Client: The target is an XRE family transcriptional regulator from Campylobacter: MAEEKENIVKKVCKELNITQRQLSEMLEIPESTIARWKSGDLPRLTELFLKTMLENIELKRKLETIKKAHKIISEL

The starting antibody Fv is: VH: QVQLVQSGAEVKKPGSSVKVSCKASGYTFSNSAISWVRQAPGQGLEYLGIIIPIIDNANYNEKFKGRVTITADKSTSTAYMELSSLRSEDTAVYYCARFGVNEEVPDFMIDVWGQGTMVTVSS VL: DVVMTQSPLSLPVTLGQPASISCRSSQSLLESNGYNDLYWFQQRPGQSPRRLIYKASNRDSGVPDRFSGSGSGTDFTLKISRVEAEDVGVYYCMQSLDILLTFGQGTKLEIK

Computed backbone of the complex, before any changes:
């Protein structure tokens, strides 16, 4: 059975709720390069970089949620 | 033009630390990775580690058993490599090298090297 | 660790003659996208390394066409069709398949 793994570019865009163009602008990497990664031209080192970025973004998002909750509580 | 300019030569005693800087110019510093490679006199190239400045994440060669620390200061576009508990066998030229991405082959790859920093460890 | 083995380690060559340097990896460097994560660097005496060949066979900008890279998987070759005096130096292969980058031992090219 062929297994299709969710592409890391798709995961990053989905988690951040952004388009491929917006990801290109954020990273300052050409959209054509991002598109090649998304289409399956994804070297192992590039994949590691993107996975590390995703993990970092997810952690930052969780920390911002905690900071917002703390700020609301502290202002009561 | 992409350039990596390293700090000057250093002479150190065993047991001390050295911190070598690598100032980048000609590109957006945060969008590339900086690796560190050393070369002992008359010897080959040896990888120390890499930093990905956009996420402030470093990865190290375990051979150095936590003696190496690689950091980046995005505000000054400068990467740093600090090697502690220096030994005479740490005498080497230390290079920084950029992992850049280009459109022809869309992957991170070493494309530019710094000029090297000689670190001499002697009593 | 991916071990990179070069041969020969010393390569005396007569000016104008061809030179060939072999590099073998302990693991396949071929990725699913068809590229090999193998690089060749030249280090002239007293200088920093310079990239010659990326992804096994792609010549870097400004590198003379007498340099060529070939091979796939675990066996790679750098060839110089006609050695010139400016080619003196040490040549390294490097892999980037693993985050822990590793280099071959180097091949010292000299004019005899």
């Amino acid at each position: 059975m062929a297994e299709e793994k969710e592409n890391i570019v798709k995961k990053v865009c989905k988690e951040l709720n952004i388009t491929q163009r917006q990801l290109s602008e954020m990273l300052e990497i050409p959209e054509s390069t991002i598109a090649r990664w998304k289409s399956g031209d994804l070297p192992r080192l590039t994949e590691l970089f993107l996975k590390t970025m995703l993990e970092n973004i997810e952690l930052k998002r969780k920390l911002e949620t905690i900071k917002k909750a703390h700020k609301i509580i502290s202002e009561l | 033009q992409v350039q990596l300019v390293q700090s000057g030569a250093e002479v150190k005693k065993p047991g001390s630390s050295v911190k070598v800087s690598c100032k980048a110019s000609g590109y957006t510093f945060s969008n590339s990775a900086i690796s560190w490679v050393r070369q002992a006199p008359g010897q080959g190239l040896e990888y120390l580690g890499i930093i990905i400045p956009i996420i402030d994440n470093a990865n190290y060669n375990e051979k150095f058993k936590g003696r190496v620390t690689i950091t980046a200061d995005k505000s000054t576009s400068t990467a740093y490599m600090e090697l502690s508990s220096l030994r005479s066998e740490d005498t080497a030229v230390y290079y920084c090298a950029r992992f850049g991405v280009n459109e022809e082959v869309p992957d991170f790859m070493i494309d530019v090297w710094g000029q090297g920093t000689m670190v001499t460890v002697s009593s | 660790d991916v071990v990179m083995t070069q041969s020969p380690l010393s390569l005396p060559v007569t000016l104008g003659q061809p030179a060939s340097i072999s590099c073998r990896s302990s693991q396949s460097l071929l990725e699913s996208n068809g590229y090999n994560d193998l690089y060749w660097f030249q280090q002239r005496p007293g200088q920093s390394p310079r990239r010659l060949i990326y992804k096994a066979s792609n010549r870097d900008s400004g590198v003379p066409d007498r340099f060529s890279g070939s091979g796939s998987g675990t066996d790679f070759t750098l060839k110089i069709s006609r050695v010139e005096a400016e080619d003196v130096g040490v040549y390294y292969c490097m892999q980037s398949l693993d985050i822990l980058l590793t280099f071959g031992q180097g091949t010292k090219l000299e004019i005899k």

Consultant: All structures here are modelled, so every effect on binding is a prediction rather than a measurement.

Client: Numbering sequentially along the heavy (HC) and light (LC) chains, the first trial is HC N31→A + HC A33→P. What happens?

Consultant: Predicted binding is far stronger, and this becomes the template for subsequent swaps. The starting design has no reliable placement on the target. Now HC A31 rests against target L27 and E28, and HC P33 against target F49. Compact nonpolar side chains plausibly suit these spots, though neither swap can be credited alone.

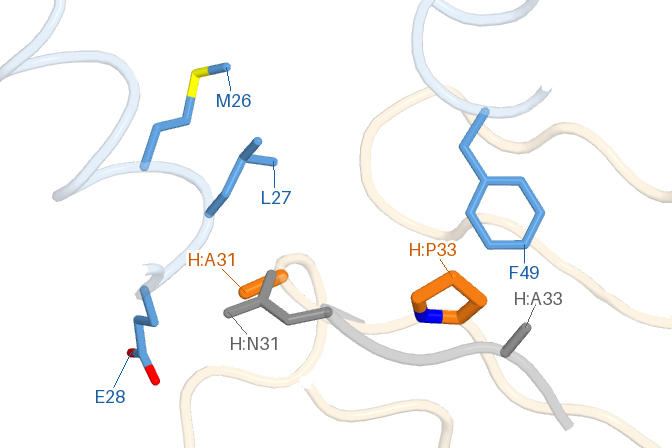
HC N31→A + HC A33→P near target L27, E28 and F49, with old side chains gray, new ones orange and target residues blue. These views use one predicted model apiece and draw its polar contacts as dashes; the text counts only contacts that most of the models share.

Client: What about HC D107→S?

Consultant: It underperforms in silico. Serine, like aspartate, touches target P43 and hydrogen-bonds to target T46, and LC I99 even gains contact with target L45. The contacts don't explain the drop, although the lost negative charge may matter.

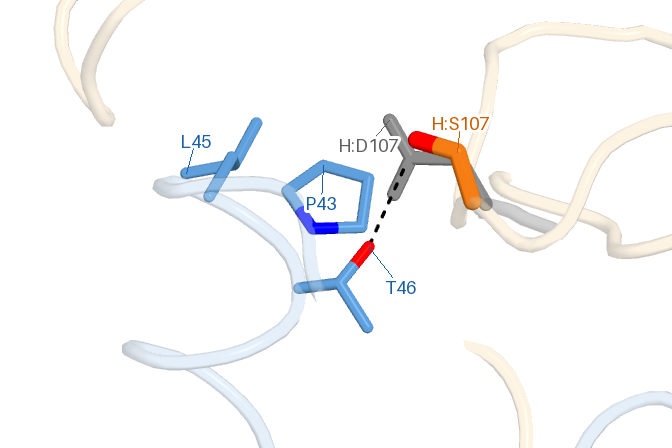
HC D107→S beside target P43, L45 and T46.

Client: And HC I55→H?

Consultant: The modelled interaction gets weaker. Isoleucine lies against the target's helical T52, M53 and N56. Histidine adds hydrogen bonds to N56 but leaves T52, suggesting that nonpolar fit is worth more here than extra polar bonds.

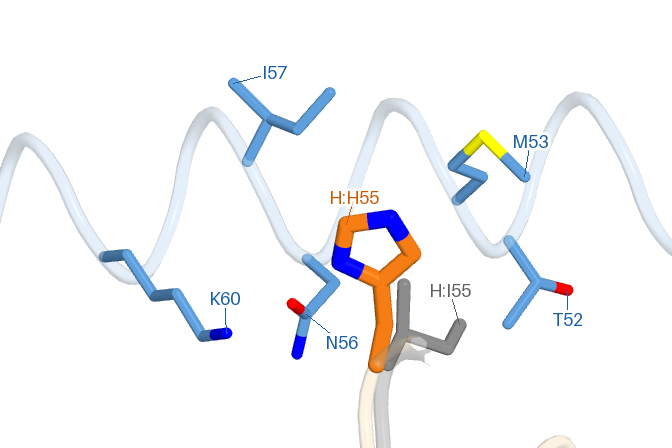
HC I55→H with target T52, M53 and N56.

Client: How does LC N33→Y fare?

Consultant: It comes out behind in the prediction. Asparagine only grazes target D41 and P43, whereas tyrosine settles against P43. That closer contact brings no advantage, and the reason for the decline is unclear.

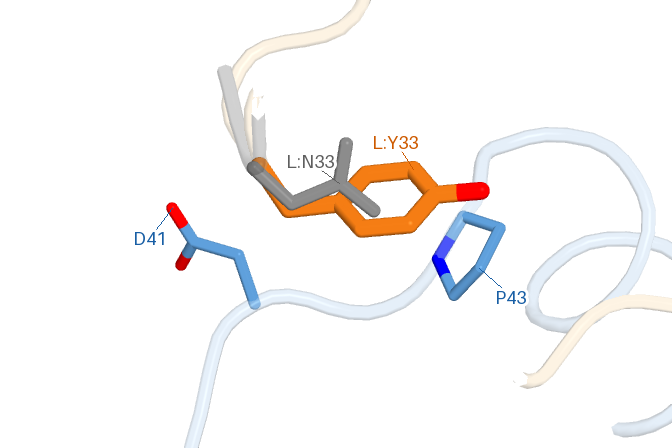
LC N33→Y near target D41 and P43.

Client: What does HC I55→H + HC P106→W + LC N33→Y do?

Consultant: It scores below the template. At HC 106, tryptophan keeps target R36 and W37 and trades D41 for T33. HC H55 retains only target N56, LC Y33 meets target D41 and P43, and HC E104 loses its backbone hydrogen bond to target R36. Two of these swaps are unfavorable alone, so the tryptophan's own effect is unresolved.

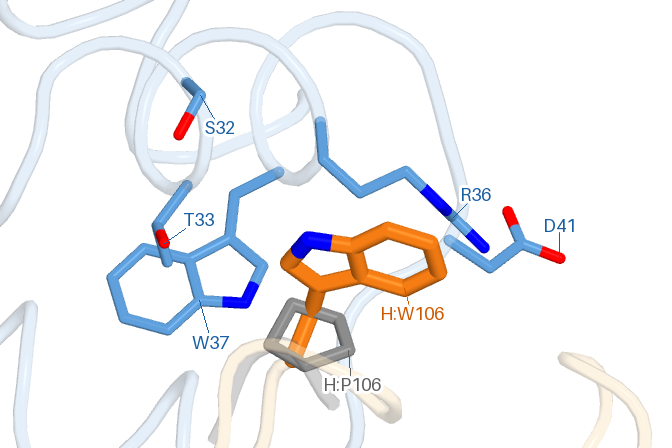
HC P106→W among target T33, R36, W37 and D41.

Client: And HC I55→Y + HC F108→I?

Consultant: Predicted binding is far weaker, with no dependable pose to inspect. In the template, HC I55 lies along a target helix, and HC F108 touches target I29, W37, T46 and F49. Removing the ring from that largely hydrophobic patch may be costly, but the tyrosine could also contribute.

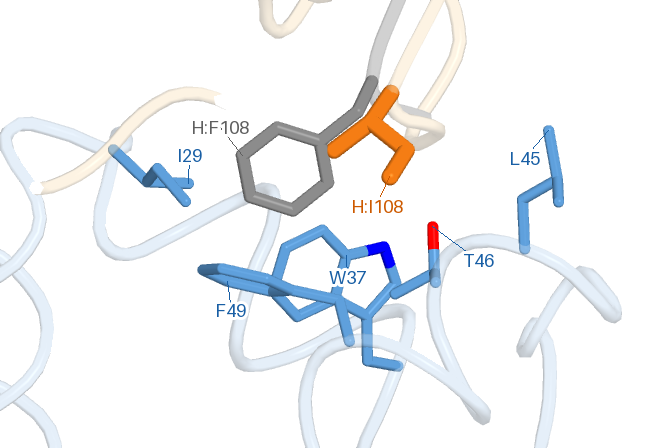
HC F108→I with target I29, W37, T46 and F49.

Client: What about HC I52→M?

Consultant: It outperforms in silico and becomes the template. Methionine covers target F49 and T52 just as isoleucine does, while HC E103 gains contact with target P30. The flexible, unbranched side chain may fit the same surface more comfortably.

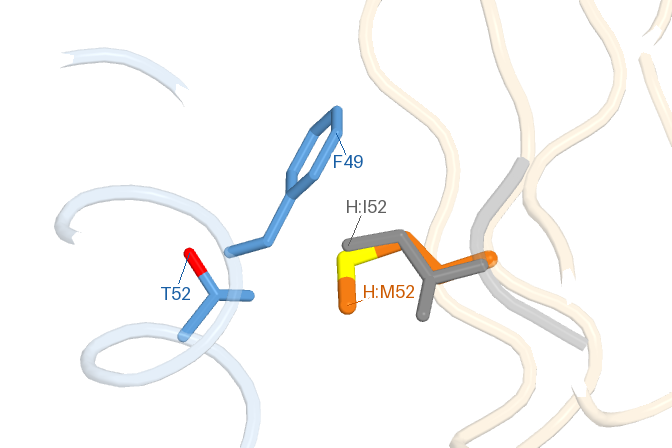
HC I52→M against target F49 and T52.

Client: How about LC E31→Q + LC S96→F?

Consultant: The modelled interaction gets much weaker. LC E31 touches target P43 and R44 and hydrogen-bonds to the R44 backbone; glutamine keeps only the packing against R44. LC S96 hardly reaches target L45, while phenylalanine engages both L45 and F49. Elsewhere, HC E103 and E104 lose their backbone bonds to target R36, so the added bulk may disturb their loop.

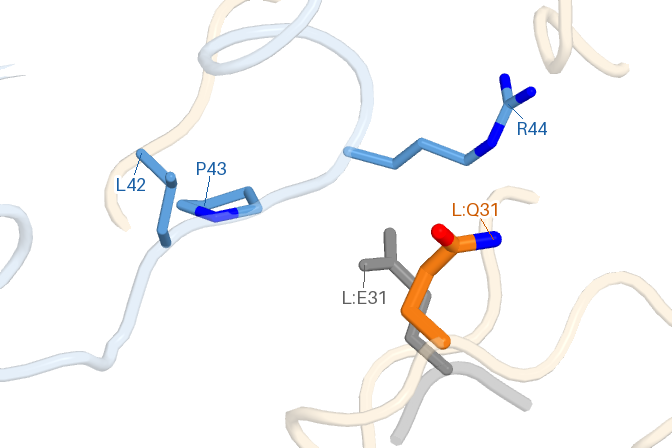
LC E31→Q beside target L42, P43 and R44.

Client: And LC E31→D?

Consultant: Predicted binding is weaker. Aspartate preserves the charge but loses target P43 and the bond to the R44 backbone, and LC L97 stops packing against target R44. Glutamate's extra reach seems to matter.

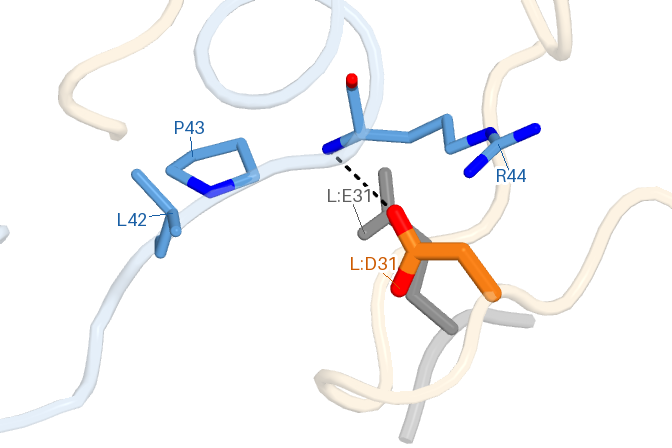
LC E31→D beside target L42, P43 and R44.

Client: What happens with HC F108→I + LC N33→F?

Consultant: The pair scores far below the template. At HC 108, isoleucine keeps target F49 and gains L45, but gives up W37 and T46. LC F33 presses on target D41, L42 and P43, which asparagine only brushes. Hydrogen bonds also vanish from HC E103 and E104 to target R36, and from LC Y35 to target D41. Losing the HC 108 ring is again a plausible cause, though not an isolated one.

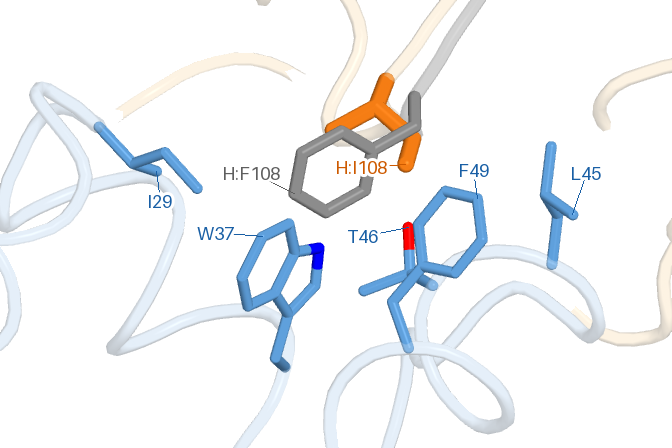
HC F108→I among target W37, L45, T46 and F49.

Client: And HC F99→M + HC P106→V + HC F108→Y?

Consultant: This comes out ahead in the prediction, and all three swaps enter the template. HC M99 has less contact with target L45 than phenylalanine does. HC V106 keeps target R36 and W37, including its backbone bond to W37, and exchanges D41 for T33 and P43. HC Y108 keeps an aromatic ring against target W37, T46 and F49, while HC V101 gains target W37. Better packing around that tryptophan may explain the gain, but the credit can't be divided.

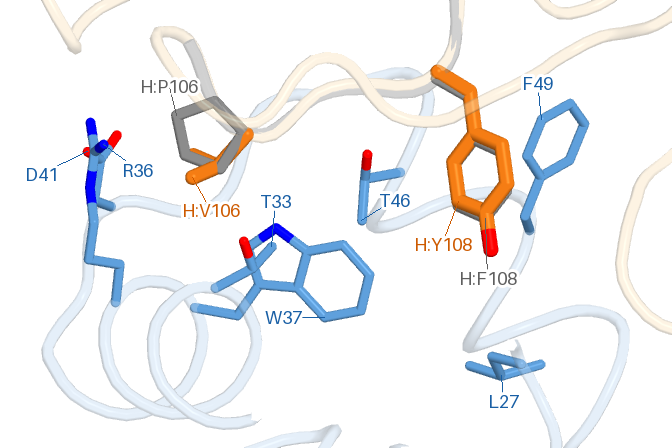
HC P106→V + HC F108→Y with target T33, R36, W37, T46 and F49.

Client: What does HC D107→R do?

Consultant: It underperforms by a wide margin in silico. Arginine still touches target P43 but loses both hydrogen bonds to T46, and HC E103 loses its bond to target R36. A short acidic side chain can accept bonds from threonine's hydroxyl and backbone NH, which a long, positive donor is unlikely to do.

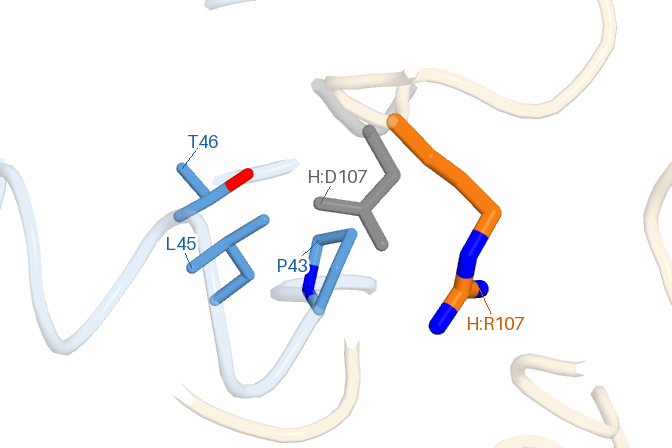
HC D107→R near target P43, L45 and T46.

Client: How does HC A31→Q fare?

Consultant: Predicted binding is much weaker. Glutamine keeps target L27 and E28 and adds a hydrogen bond to the backbone of target M26. However, backbone bonds from HC T28 to target E28 and from LC L97 to target R44 disappear. The larger side chain may shift how the antibody sits.

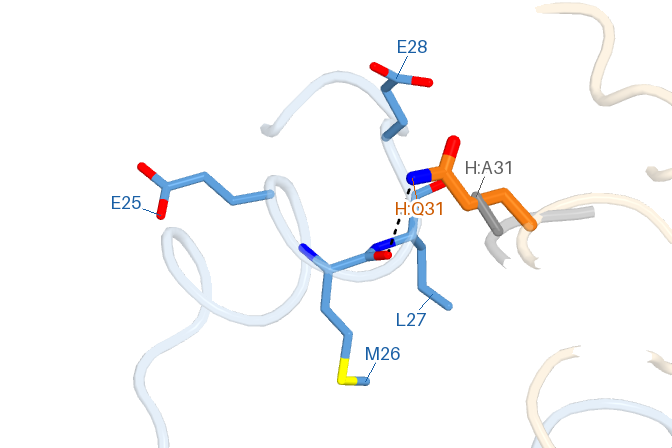
HC A31→Q beside target M26, L27 and E28.

Client: And HC E104→K + HC V106→P?

Consultant: The modelled interaction is about unchanged, so the template stays. Lysine keeps the bond to target R36, which comes from the binder's backbone and so may tolerate charge reversal. Proline retains target R36 and W37 while trading T33 and P43 for D41. Both swaps could be nearly neutral, or their effects could cancel.

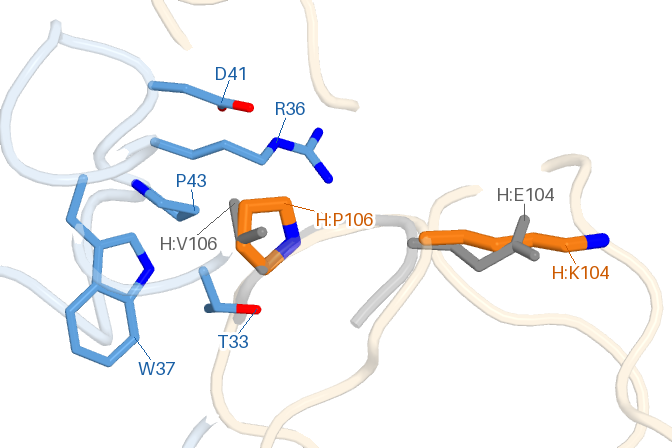
HC E104→K + HC V106→P with target T33, R36, W37, D41 and P43.

Client: What about HC Y108→S + LC S96→P?

Consultant: It comes out far behind in the prediction, with no trustworthy placement. In the template, HC Y108 contacts target W37, T46 and F49, while LC S96 skims target L45. Serine probably cannot fill the ring's space, and proline may distort the LC loop.

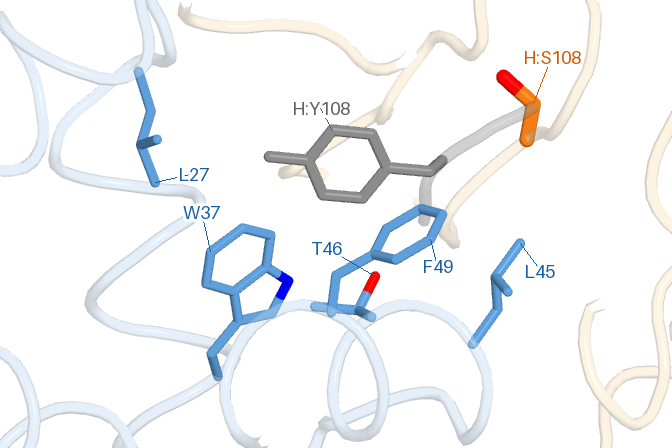
HC Y108→S, overlaid on the template's pose, near target W37, T46 and F49.

Client: Which design ranks highest overall?

Consultant: The one carrying HC N31→A + HC A33→P + HC I52→M + HC F99→M + HC P106→V + HC F108→Y. Its interface is confidently modelled, and its predicted binding is far stronger than the starting design's.

Its sequence is: VH: QVQLVQSGAEVKKPGSSVKVSCKASGYTFSASPISWVRQAPGQGLEYLGIIMPIIDNANYNEKFKGRVTITADKSTSTAYMELSSLRSEDTAVYYCARMGVNEEVVDYMIDVWGQGTMVTVSS VL: DVVMTQSPLSLPVTLGQPASISCRSSQSLLESNGYNDLYWFQQRPGQSPRRLIYKASNRDSGVPDRFSGSGSGTDFTLKISRVEAEDVGVYYCMQSLDILLTFGQGTKLEIK

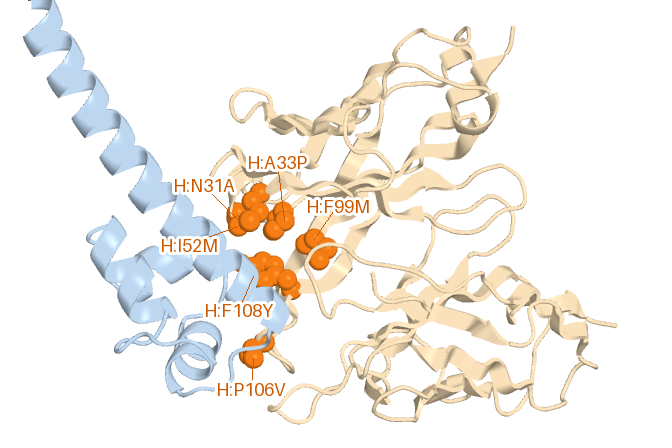
The whole complex, with the target pale blue, the binder pale orange and side chains that differ from the start as orange spheres.

Client: What does this target want from a binder?

Consultant: The predictions favor hydrophobic cover over target W37 and F49: an aromatic ring at HC 108, valine or proline at HC 106, and support from HC P33, HC M52 and HC V101. They also favor a small residue at HC 31 and nonpolar isoleucine at HC 55. The preferred polar anchors are HC D107 on target T46 and LC E31 on the backbone of target R44, along with backbone bonds from HC 103, 104 and 106 to target R36 and W37.

They argue against replacing either acidic anchor, enlarging HC 31 or putting a ring at LC 33. Removing the HC 108 ring also looks costly, though that evidence comes only from combined swaps. An added contact or hydrogen bond is not enough to improve predicted binding, especially when existing ones are lost.